Engineer: The target is a DUF4276 family protein from Corynebacterium. The site spans helices and loops near both ends of its sequence, and the binder is an antibody Fv.

Target: MAEPYIYAQLLREGSSDDGLRSILEATLLSVGCDLNSRVEIAPYPSGDKTVLGGLNNLLKQVQPHVVFVHRDADNAGADDRLKEIQEAANQASIDTATDAPVIPVIPVKETEAWILWALHHPEFRSTIPGMDSPDLVPYKTIEHCSAKERLFEIHSKWAEDRGGKRNRRDRFERDRSTWLQNITNVSYLKGCPSFEELYRRCEDLIRTL

Starting design: VH: EVQLVESGGGLVQPKGSLKLSCAASGFTFSNYQMNWVRQAPGKGLEWVARIRIDYNDYVTYYADSVKDRFTISRDDSQSMLYLQMNNLKTEDTAMYYCVRQVSFYWGQGTSVTVSS VL: DIQMTQSPASLSASVGETVTITCRASGNIKNFLAWFQQKQGKSPQLLVYNAKFLVDGVPSRFSGSGSGTQYSLKINSLQPEDFGSYYCQHASSDRSTFGGGTKLEIK

Co-folded model of the target and the binder:
Amino acid sequence: MAEPYIYAQLLREGSSDDGLRSILEATLLSVGCDLNSRVEIAPYPSGDKTVLGGLNNLLKQVQPHVVFVHRDADNAGADDRLKEIQEAANQASIDTATDAPVIPVIPVKETEAWILWALHHPEFRSTIPGMDSPDLVPYKTIEHCSAKERLFEIHSKWAEDRGGKRNRRDRFERDRSTWLQNITNVSYLKGCPSFEELYRRCEDLIRTL
Amino acid sequence: EVQLVESGGGLVQPKGSLKLSCAASGFTFSNYQMNWVRQAPGKGLEWVARIRIDYNDYVTYYADSVKDRFTISRDDSQSMLYLQMNNLKTEDTAMYYCVRQVSFYWGQGTSVTVSS
Amino acid sequence: DIQMTQSPASLSASVGETVTITCRASGNIKNFLAWFQQKQGKSPQLLVYNAKFLVDGVPSRFSGSGSGTQYSLKINSLQPEDFGSYYCQHASSDRSTFGGGTKLEIK
């Protein structure tokens, strides 16, 4: 059958980041794509975890309409990650003889920042049973702190209130992945600078497709 | 299943006003840009107006033929789209469709007739 | 603003024939073009998006082509259910523009 959707692929840092597909799909729809988008997870090849390695592996197998490449800004900063992704995209285009658009996805300083931002919204909190009154991180702090550690603290209190005894990293990563998946509305991230850059890149892409 | 149901059409005199509604269901309304498109009897399709989402501060766009006379609005809590039509002219006579995004889902339409 | 010129305005053809409908844009629209079918008394239905991709469930006898400013919808092996009006559409972030339409009549 014909393909009724924009096919997108997500090349992400780790499996706990798979939930980014939800906000990416919402973003593509909100920038004016004609049809619902579908974002699938792209695997990295065995033995080459570089962005270039991931892109080359993907583009030899499939011809997506767009590839999202996720890298947390971390200490390197958003500009360095952007340059890294762009250089890899340019080289992958040469290596594969394929010119699929690449959109950087660079949460500042890390993906948890977007969850911390979304937690300000009661509608998002309602998707997490028992998350009625978290210790919110102020908006102006979110992109300047250790978002993972701040979210871990929120998770620990939430888990204890629900009768959890051991706040382990594997439980945090599982619940974090679920919470990330629940970011299904771009309004939850309105005003977040690193997300606004992603949104702008998606707008620019749609104008050039 | 996605449904868009228009209402509020009818017969109105020139220079009159009318407000159209579109009730949306089967999807998360607040995530989608919405449009009105019209079709005069025996004529082609004409885009009328667009409203974007909360993320875009609900920015609106209008065809030149209706600018300053028509106002598109939405209520995300009620999943409703509206078109306020003022200073109506006979050339506004048409079937009016509620359209999700640019083109994929269309309502059944509501008929507006502007005549003396 | 982009203007869309669609031709022909009307077309008669027999079952089994192949027909082509054309849209010309006043500027490069980079494949942001859709094709719609409208049967009498019904809402328009999307057939083709992004110039070339068929909506799921649309018969493979329909195909879209073109680039830049010139786009076409082709219907191979015309069937009785294909009669009706056809429209092309371009949309930007700000505006949408429809072609004038083509009425396809089956003889």
């Amino acid at each position: 059958m014909a393909e009724p959707y924009i096919y997108a692929q997500l090349l992400r840092e780790g499996s706990s980041d798979d939930g980014l597909r939800s906000i990416l799909e919402a973003t593509l729809l909100s920038v004016g794509c004609d049809l619902n988008s579908r974002v699938e997870i792209a695997p990295y090849p065995s033995g080459d975890k570089t962005v270039l390695g991931g892109l080359n592996n993907l583009l030899k197998q499939v011809q997506p309409h767009v590839v999202f490449v996720h890298r947390d800004a971390d200490n390197a900063g958003a500009d360095d990650r952007l340059k890294e992704i762009q250089e890899a995209a340019n080289q992958a285009s040469i290596d594969t003889a394929t010119d699929a658009p690449v959109i950087p996805v660079i949460p500042v300083k890390e993906t948890e920042a977007w969850i911390l931002w979304a937690l300000h919204h009661p509608e998002f909190r309602s998707t997490i049973p028992g998350m009625d009154s978290p210790d919110l991180v102020p908006y102006k702090t979110i992109e300047h702190c250790s978002a993972k550690e701040r979210l871990f603290e929120i998770h620990s209190k939430w888990a204890e209130d629900r009768g959890g005894k051991r706040n382990r990293r594997d439980r945090f990563e599982r619940d974090r992945s679920t919470w990330l998946q629940n970011i299904t509305n771009v309004s939850y991230l309105k005003g977040c600078p690193s997300f606004e850059e992603l949104y702008r890149r998606c707008e620019d892409l749609i104008r050039t497709l | 299943e996605v449904q868009l149901v228009e209402s509020g059409g009818g017969l109105v005199q020139p220079k009159g006003s009318l407000k159209l509604s579109c009730a949306a269901s089967g999807f998360t309304f607040s995530n989608y840009q919405m449009n009105w498109v019209r079709q005069a009897p025996g004529k082609g399709l004409e885009w009328v107006a667009r409203i974007r989402i909360d993320y875009n501060d609900y920015v609106t766009y209008y065809a030149d033929s209706v600018k300053d006379r028509f106002t598109i609005s939405r209520d995300d809590s009620q999943s409703m789209l509206y078109l306020q039509m003022n200073n109506l002219k006979t050339e506004d006579t048409a079937m009016y469709y509620c359209v999700r995004q640019v083109s994929f889902y269309w309502g059944q339409g509501t008929s507006v007739t502007v005549s003396s | 603003d982009i203007q869309m010129t669609q031709s022909p305005a009307s077309l008669s053809a027999s079952v089994g024939e192949t027909v082509t409908i054309t849209c010309r844009a006043s500027g490069n629209i980079k494949n942001f073009l859709a094709w719609f079918q409208q049967k009498q008394g019904k809402s328009p239905q999307l057939l083709v998006y992004n110039a070339k991709f068929l909506v799921d469930g649309v018969p493979s006898r329909f195909s879209g082509s073109g680039s830049g400013t010139q786009y076409s919808l082709k219907i191979n092996s015309l069937q009785p259910e294909d009669f009706g009006s056809y429209y092309c559409q371009h949309a930007s972030s700000d505006r949408s523009t429809f072609g004038g339409g083509t009425k396809l009549e089956i003889k």

Analyst: Every structure and binding effect here is predicted, with no binder made or tested. Binder residues carry HC or LC, for heavy or light chain, and are numbered sequentially along each. Unlabelled residues are the target's.

Engineer: What do HC Q33Y, D54E and Y55F do?

Analyst: Predicted affinity decreases sharply. In the parent sequence, HC Gln33 hydrogen-bonds to the Ser30 backbone, HC Asp54 forms a salt bridge with Lys190, and HC Tyr55 lies against Val186, Lys190, Phe195 and Tyr199. The candidate has no reliable pose, and blame cannot be assigned to one edit.

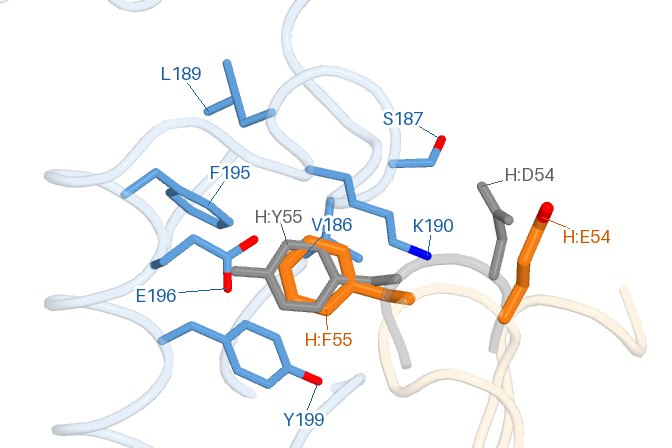
HC Y55F and D54E near Lys190 and Tyr199, with old side chains gray, new ones orange and target residues blue. Dashes in these pictures mark polar contacts in a single prediction; a bond that most other predictions lack is treated as absent in the text.

Engineer: And HC I53Y with LC L54G?

Analyst: Far inferior by the score. HC Ile53 only grazes Ser30 and Val186, and LC Leu54 has no steady target contact. With the new placement uncertain, contacts don't explain the loss.

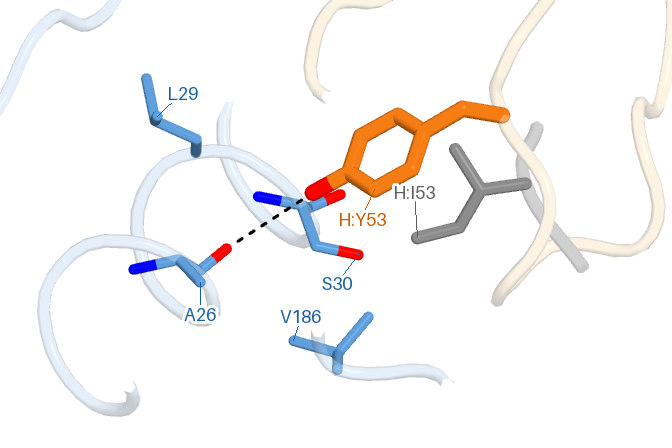
HC I53Y beside Ser30 and Val186.

Engineer: What about HC Q33H and Y55F with LC F53I?

Analyst: Predicted affinity is essentially unchanged, so the parent sequence stays. HC His33 keeps the Ser30 backbone bond, though HC Arg52 loses its own. HC Phe55 covers tyrosine's patch plus Glu196, suggesting the hydroxyl is dispensable. LC Ile53 gives up a faint His65 contact.

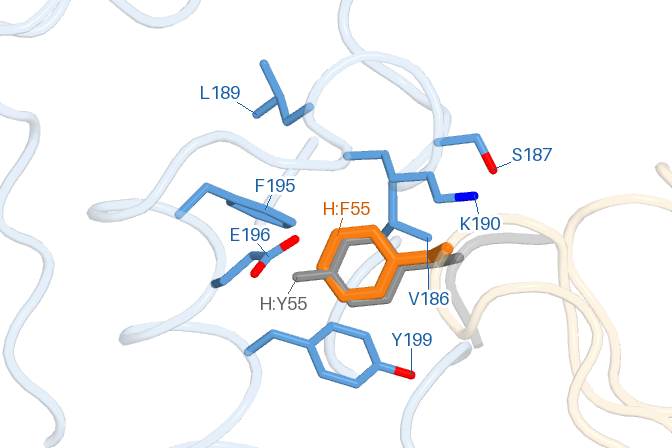
HC Y55F among Val186, Phe195 and Tyr199.

Engineer: HC Q33F with N56S?

Analyst: By the score, much inferior. No dependable pose emerges. Phenylalanine's side chain cannot reproduce the bond from HC Gln33 to Ser30, and serine may be too short to bond with Tyr199 as HC Asn56 does.

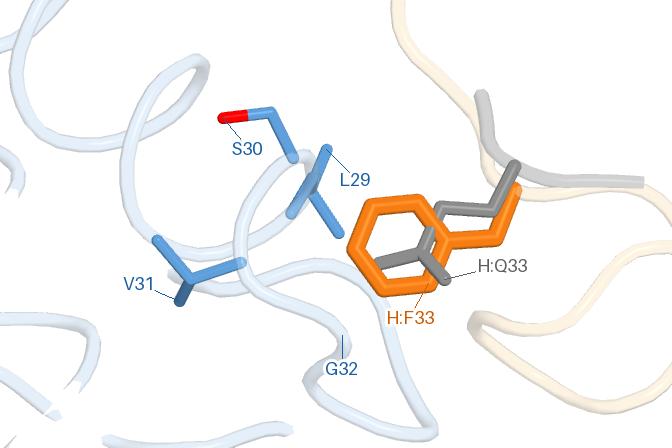
HC Q33F near Ser30, overlaid on the earlier pose.

Engineer: How about HC S30R and R52N?

Analyst: Predicted affinity decreases. HC Ser30 originally bonds to Asn185, while HC Arg52 bonds to Ser30 and Tyr199 and pairs with Glu203. The new pose is uncertain, but asparagine lacks arginine's reach and charge.

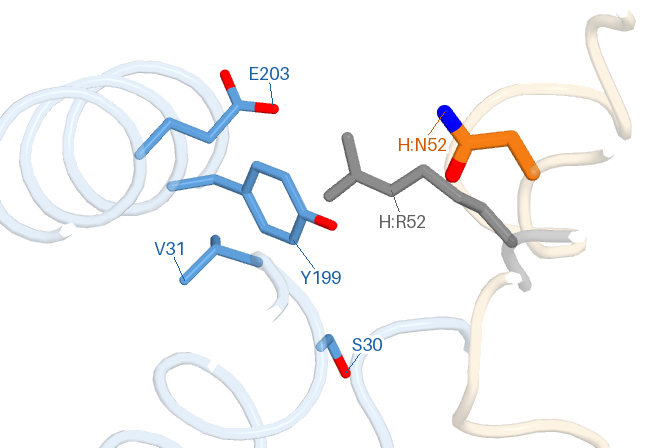
HC R52N near Tyr199 and Glu203.

Engineer: HC Y55L with D57E?

Analyst: This candidate is far inferior by the score. It cannot be placed reliably. Leucine may cover the Phe195 patch less well than a ring, and glutamate's extra length may disturb the salt bridge from HC Asp57 to Lys190.

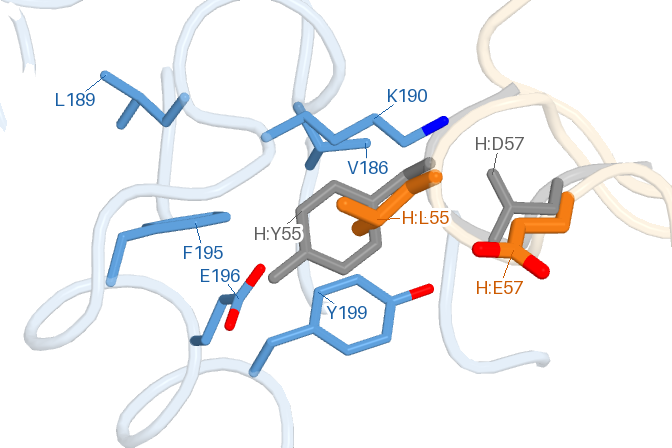
HC Y55L and D57E near Lys190 and Phe195, overlaid on the earlier pose.

Engineer: What happens with LC N31R and N50F?

Analyst: Predicted affinity increases, and this becomes the parent sequence. LC Asn50 only brushes Ile6, whereas LC Phe50 rests against His65, plausibly a better match of surfaces. LC Arg31 loses a marginal Leu209 contact, and LC Phe32 also leaves Leu209. Meanwhile, Thr208 gains packing from LC Ile29 and a hydrogen bond from LC His90. Neither edit can take sole credit.

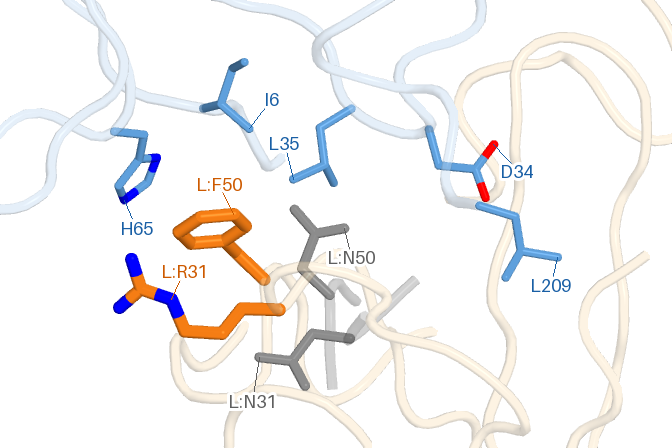
LC N50F and N31R with Ile6, His65 and Leu209.

Engineer: HC Q101R with V102L?

Analyst: Predicted affinity decreases greatly. HC Gln101 bonds to the backbones of Leu29 and Cys33, while HC Val102 skims Asp34 and Leu35. Larger residues may crowd this spot, though no trustworthy pose confirms it.

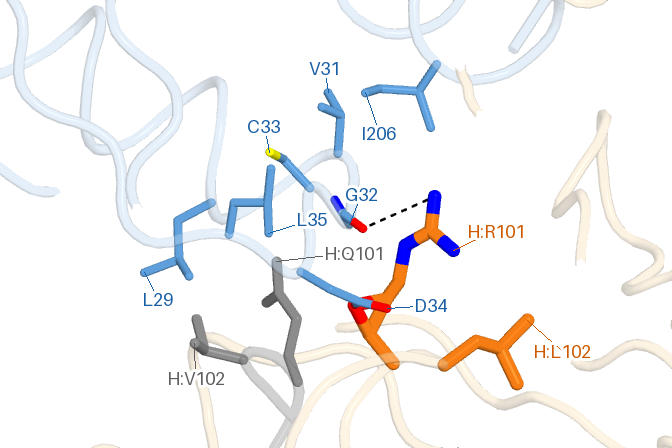
HC Q101R and V102L near Leu29, Cys33 and Asp34.

Engineer: And HC R52Q with D54S?

Analyst: It is inferior by the score. HC Gln52 loses the Ser30 and Tyr199 bonds and the Glu203 salt bridge, and HC Ser54 barely reaches its former hydrogen-bond partner, Lys190. A new backbone bond between HC Tyr55 and Lys190, plus HC Phe104 meeting Met1, apparently cannot compensate.

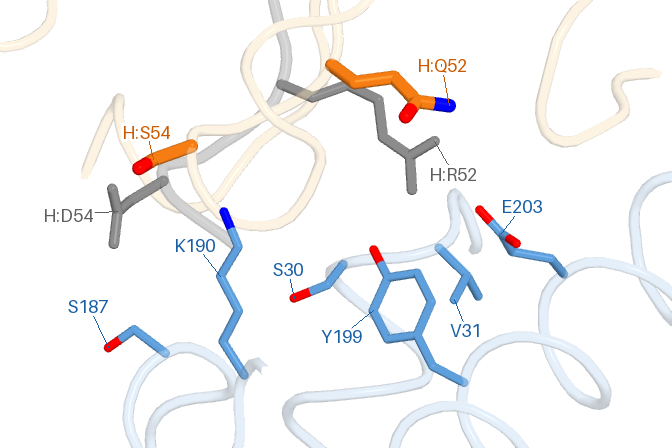
HC R52Q and D54S with Lys190 and Glu203.

Engineer: HC D54K, D57Y and Q101R?

Analyst: Much inferior by the score. The pose is unresolved. Both acidic partners of Lys190 disappear, one replaced by a potentially repulsive lysine, and arginine again replaces the glutamine that bonds to Leu29 and Cys33.

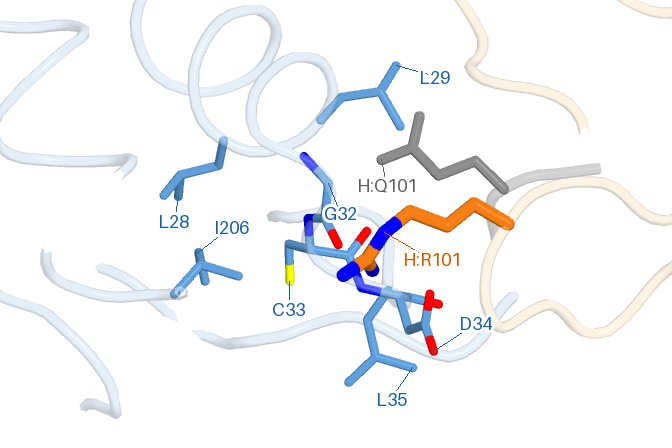
HC Q101R near Leu29 and Cys33, overlaid on the earlier pose.

Engineer: What about HC Q33F with LC D94G?

Analyst: A large decrease in predicted affinity follows. The edits remove a hydrogen-bond donor to Ser30 and the salt bridge from LC Asp94 to Arg207. Either could matter, and no credible pose settles it.

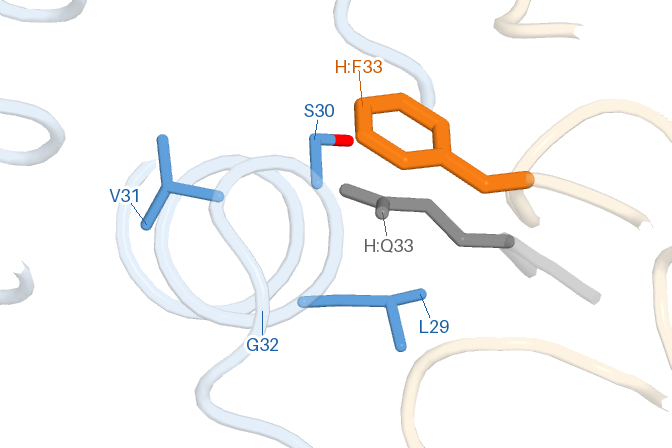
HC Q33F beside Ser30 and Val31.

Engineer: HC I53H with D57Q?

Analyst: The candidate is far inferior by the score. Its placement is doubtful, but histidine adds polarity near Val186, and neutral glutamine cannot keep the Lys190 salt bridge.

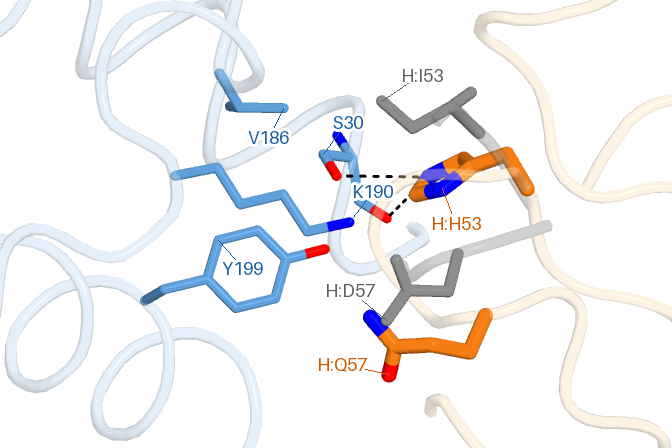
HC I53H and D57Q near Val186 and Lys190.

Engineer: HC D57Y with LC I29V?

Analyst: Predicted affinity decreases steeply. There is no convincing pose. Lys190 again loses an acidic partner, and trimming LC Ile29 may loosen its fit against Thr208.

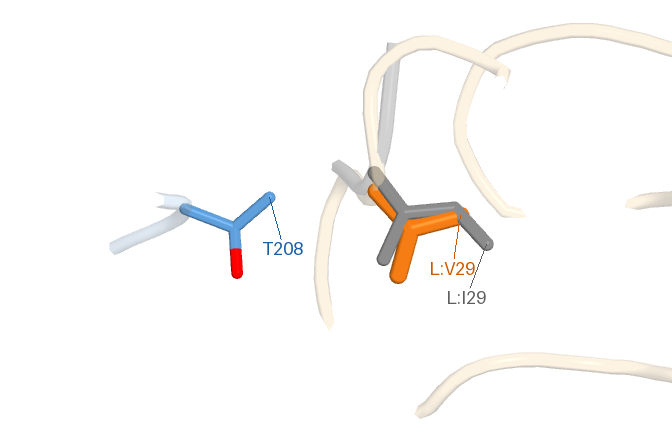
LC I29V beside Thr208, overlaid on the earlier pose.

Engineer: How do HC Y55V and LC K30W fare?

Analyst: By the score, greatly inferior. Valine probably underfills the Phe195 patch, while tryptophan adds bulk where LC Lys30 grazes Asp204, Leu205 and Arg207. The new contacts are uncertain.

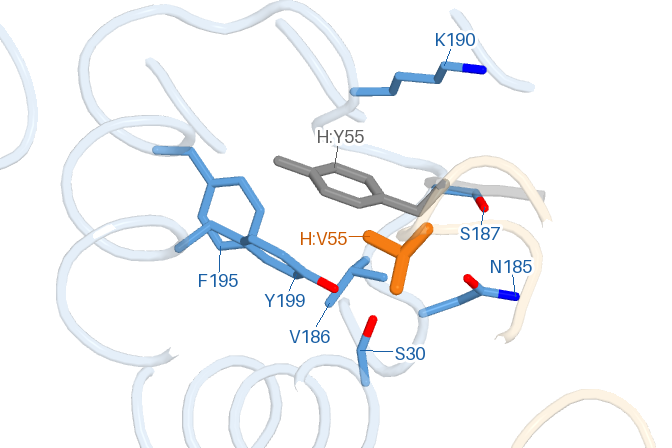
HC Y55V near Phe195 and Tyr199, overlaid on the earlier pose.

Engineer: HC N31K with V102I?

Analyst: This is superior by the score, and both edits join the parent sequence. HC Asn31 by now only brushes Leu29 and Asn185, whereas HC Lys31 leans on Leu29, perhaps through its long hydrocarbon stem. HC Ile102 still touches lightly, now along Gly32 to Asp34. HC Gln33 gains a bond to the Val31 backbone, and LC Val55 meets Met1, so the benefit may be distributed.

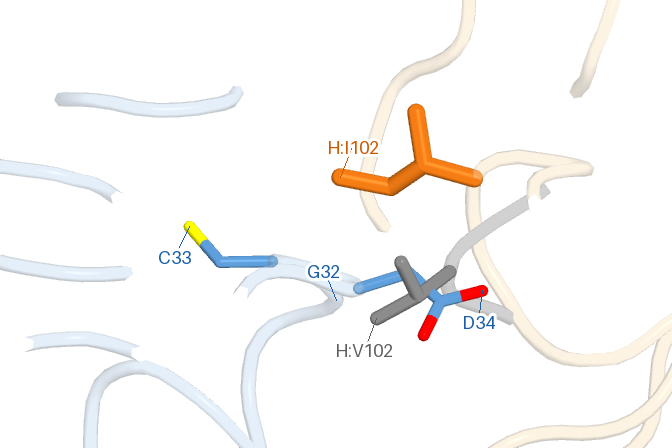
HC V102I near Gly32, Cys33 and Asp34, with the earlier binder overlaid on this candidate's pose.

Engineer: And HC S103K with LC F53T and S93T?

Analyst: Predicted affinity increases, and all three are kept. The pose shifts: LC Thr53 contacts Ile6 instead of His65, and LC Thr93 trades an Arg207 hydrogen bond for packing against Ile206. Threonine's methyl group may suit these nonpolar partners. HC Lys103, like the serine, barely reaches Asp34.

Elsewhere, HC Lys31 gains Asn185 contact and a Thr184 backbone bond, and HC Ile102 meets Leu29. HC Gln101 loses its Leu29 bond, while HC Phe104 and HC Tyr105 leave Pro4 and Glu3. The edits' contributions cannot be separated.

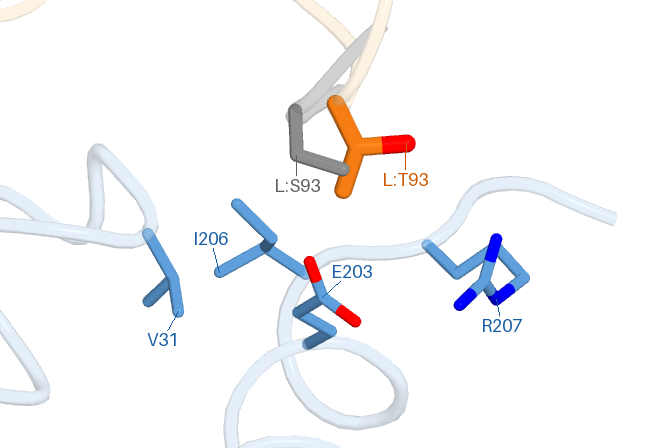
LC S93T near Ile206 and Arg207.

Engineer: Which design is best overall?

Analyst: The one combining HC N31K, V102I and S103K with LC N31R, N50F, F53T and S93T. It is far superior to the start by the score, with a confidently predicted interface.

Final design: VH: EVQLVESGGGLVQPKGSLKLSCAASGFTFSKYQMNWVRQAPGKGLEWVARIRIDYNDYVTYYADSVKDRFTISRDDSQSMLYLQMNNLKTEDTAMYYCVRQIKFYWGQGTSVTVSS VL: DIQMTQSPASLSASVGETVTITCRASGNIKRFLAWFQQKQGKSPQLLVYFAKTLVDGVPSRFSGSGSGTQYSLKINSLQPEDFGSYYCQHASTDRSTFGGGTKLEIK

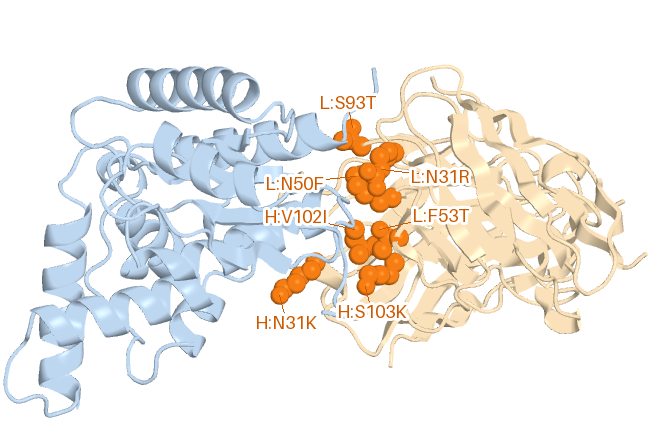
The final complex, target pale blue and binder pale orange, with changed side chains as orange spheres.

Engineer: What does this target want from a binder?

Analyst: The predictions favor an aromatic ring at HC 55 against Val186, Phe195 and Tyr199, aspartates at HC 54 and HC 57 for Lys190, and HC Arg52 for Glu203. They also favor hydrogen bonding from HC Asn56 to Tyr199, and from glutamine or histidine at HC 33 to Ser30.

Around that core they favor packing: HC Lys31 and HC Ile102 on Leu29, LC Phe50 on Ile6, Leu35 and His65, and threonines at LC 53 and LC 93 on Ile6 and Ile206.

They disfavor phenylalanine or tyrosine at HC 33, leucine or valine at HC 55, arginine at HC 101, and replacing the core's charged residues. Each preference is an inference, because the edits always come in groups.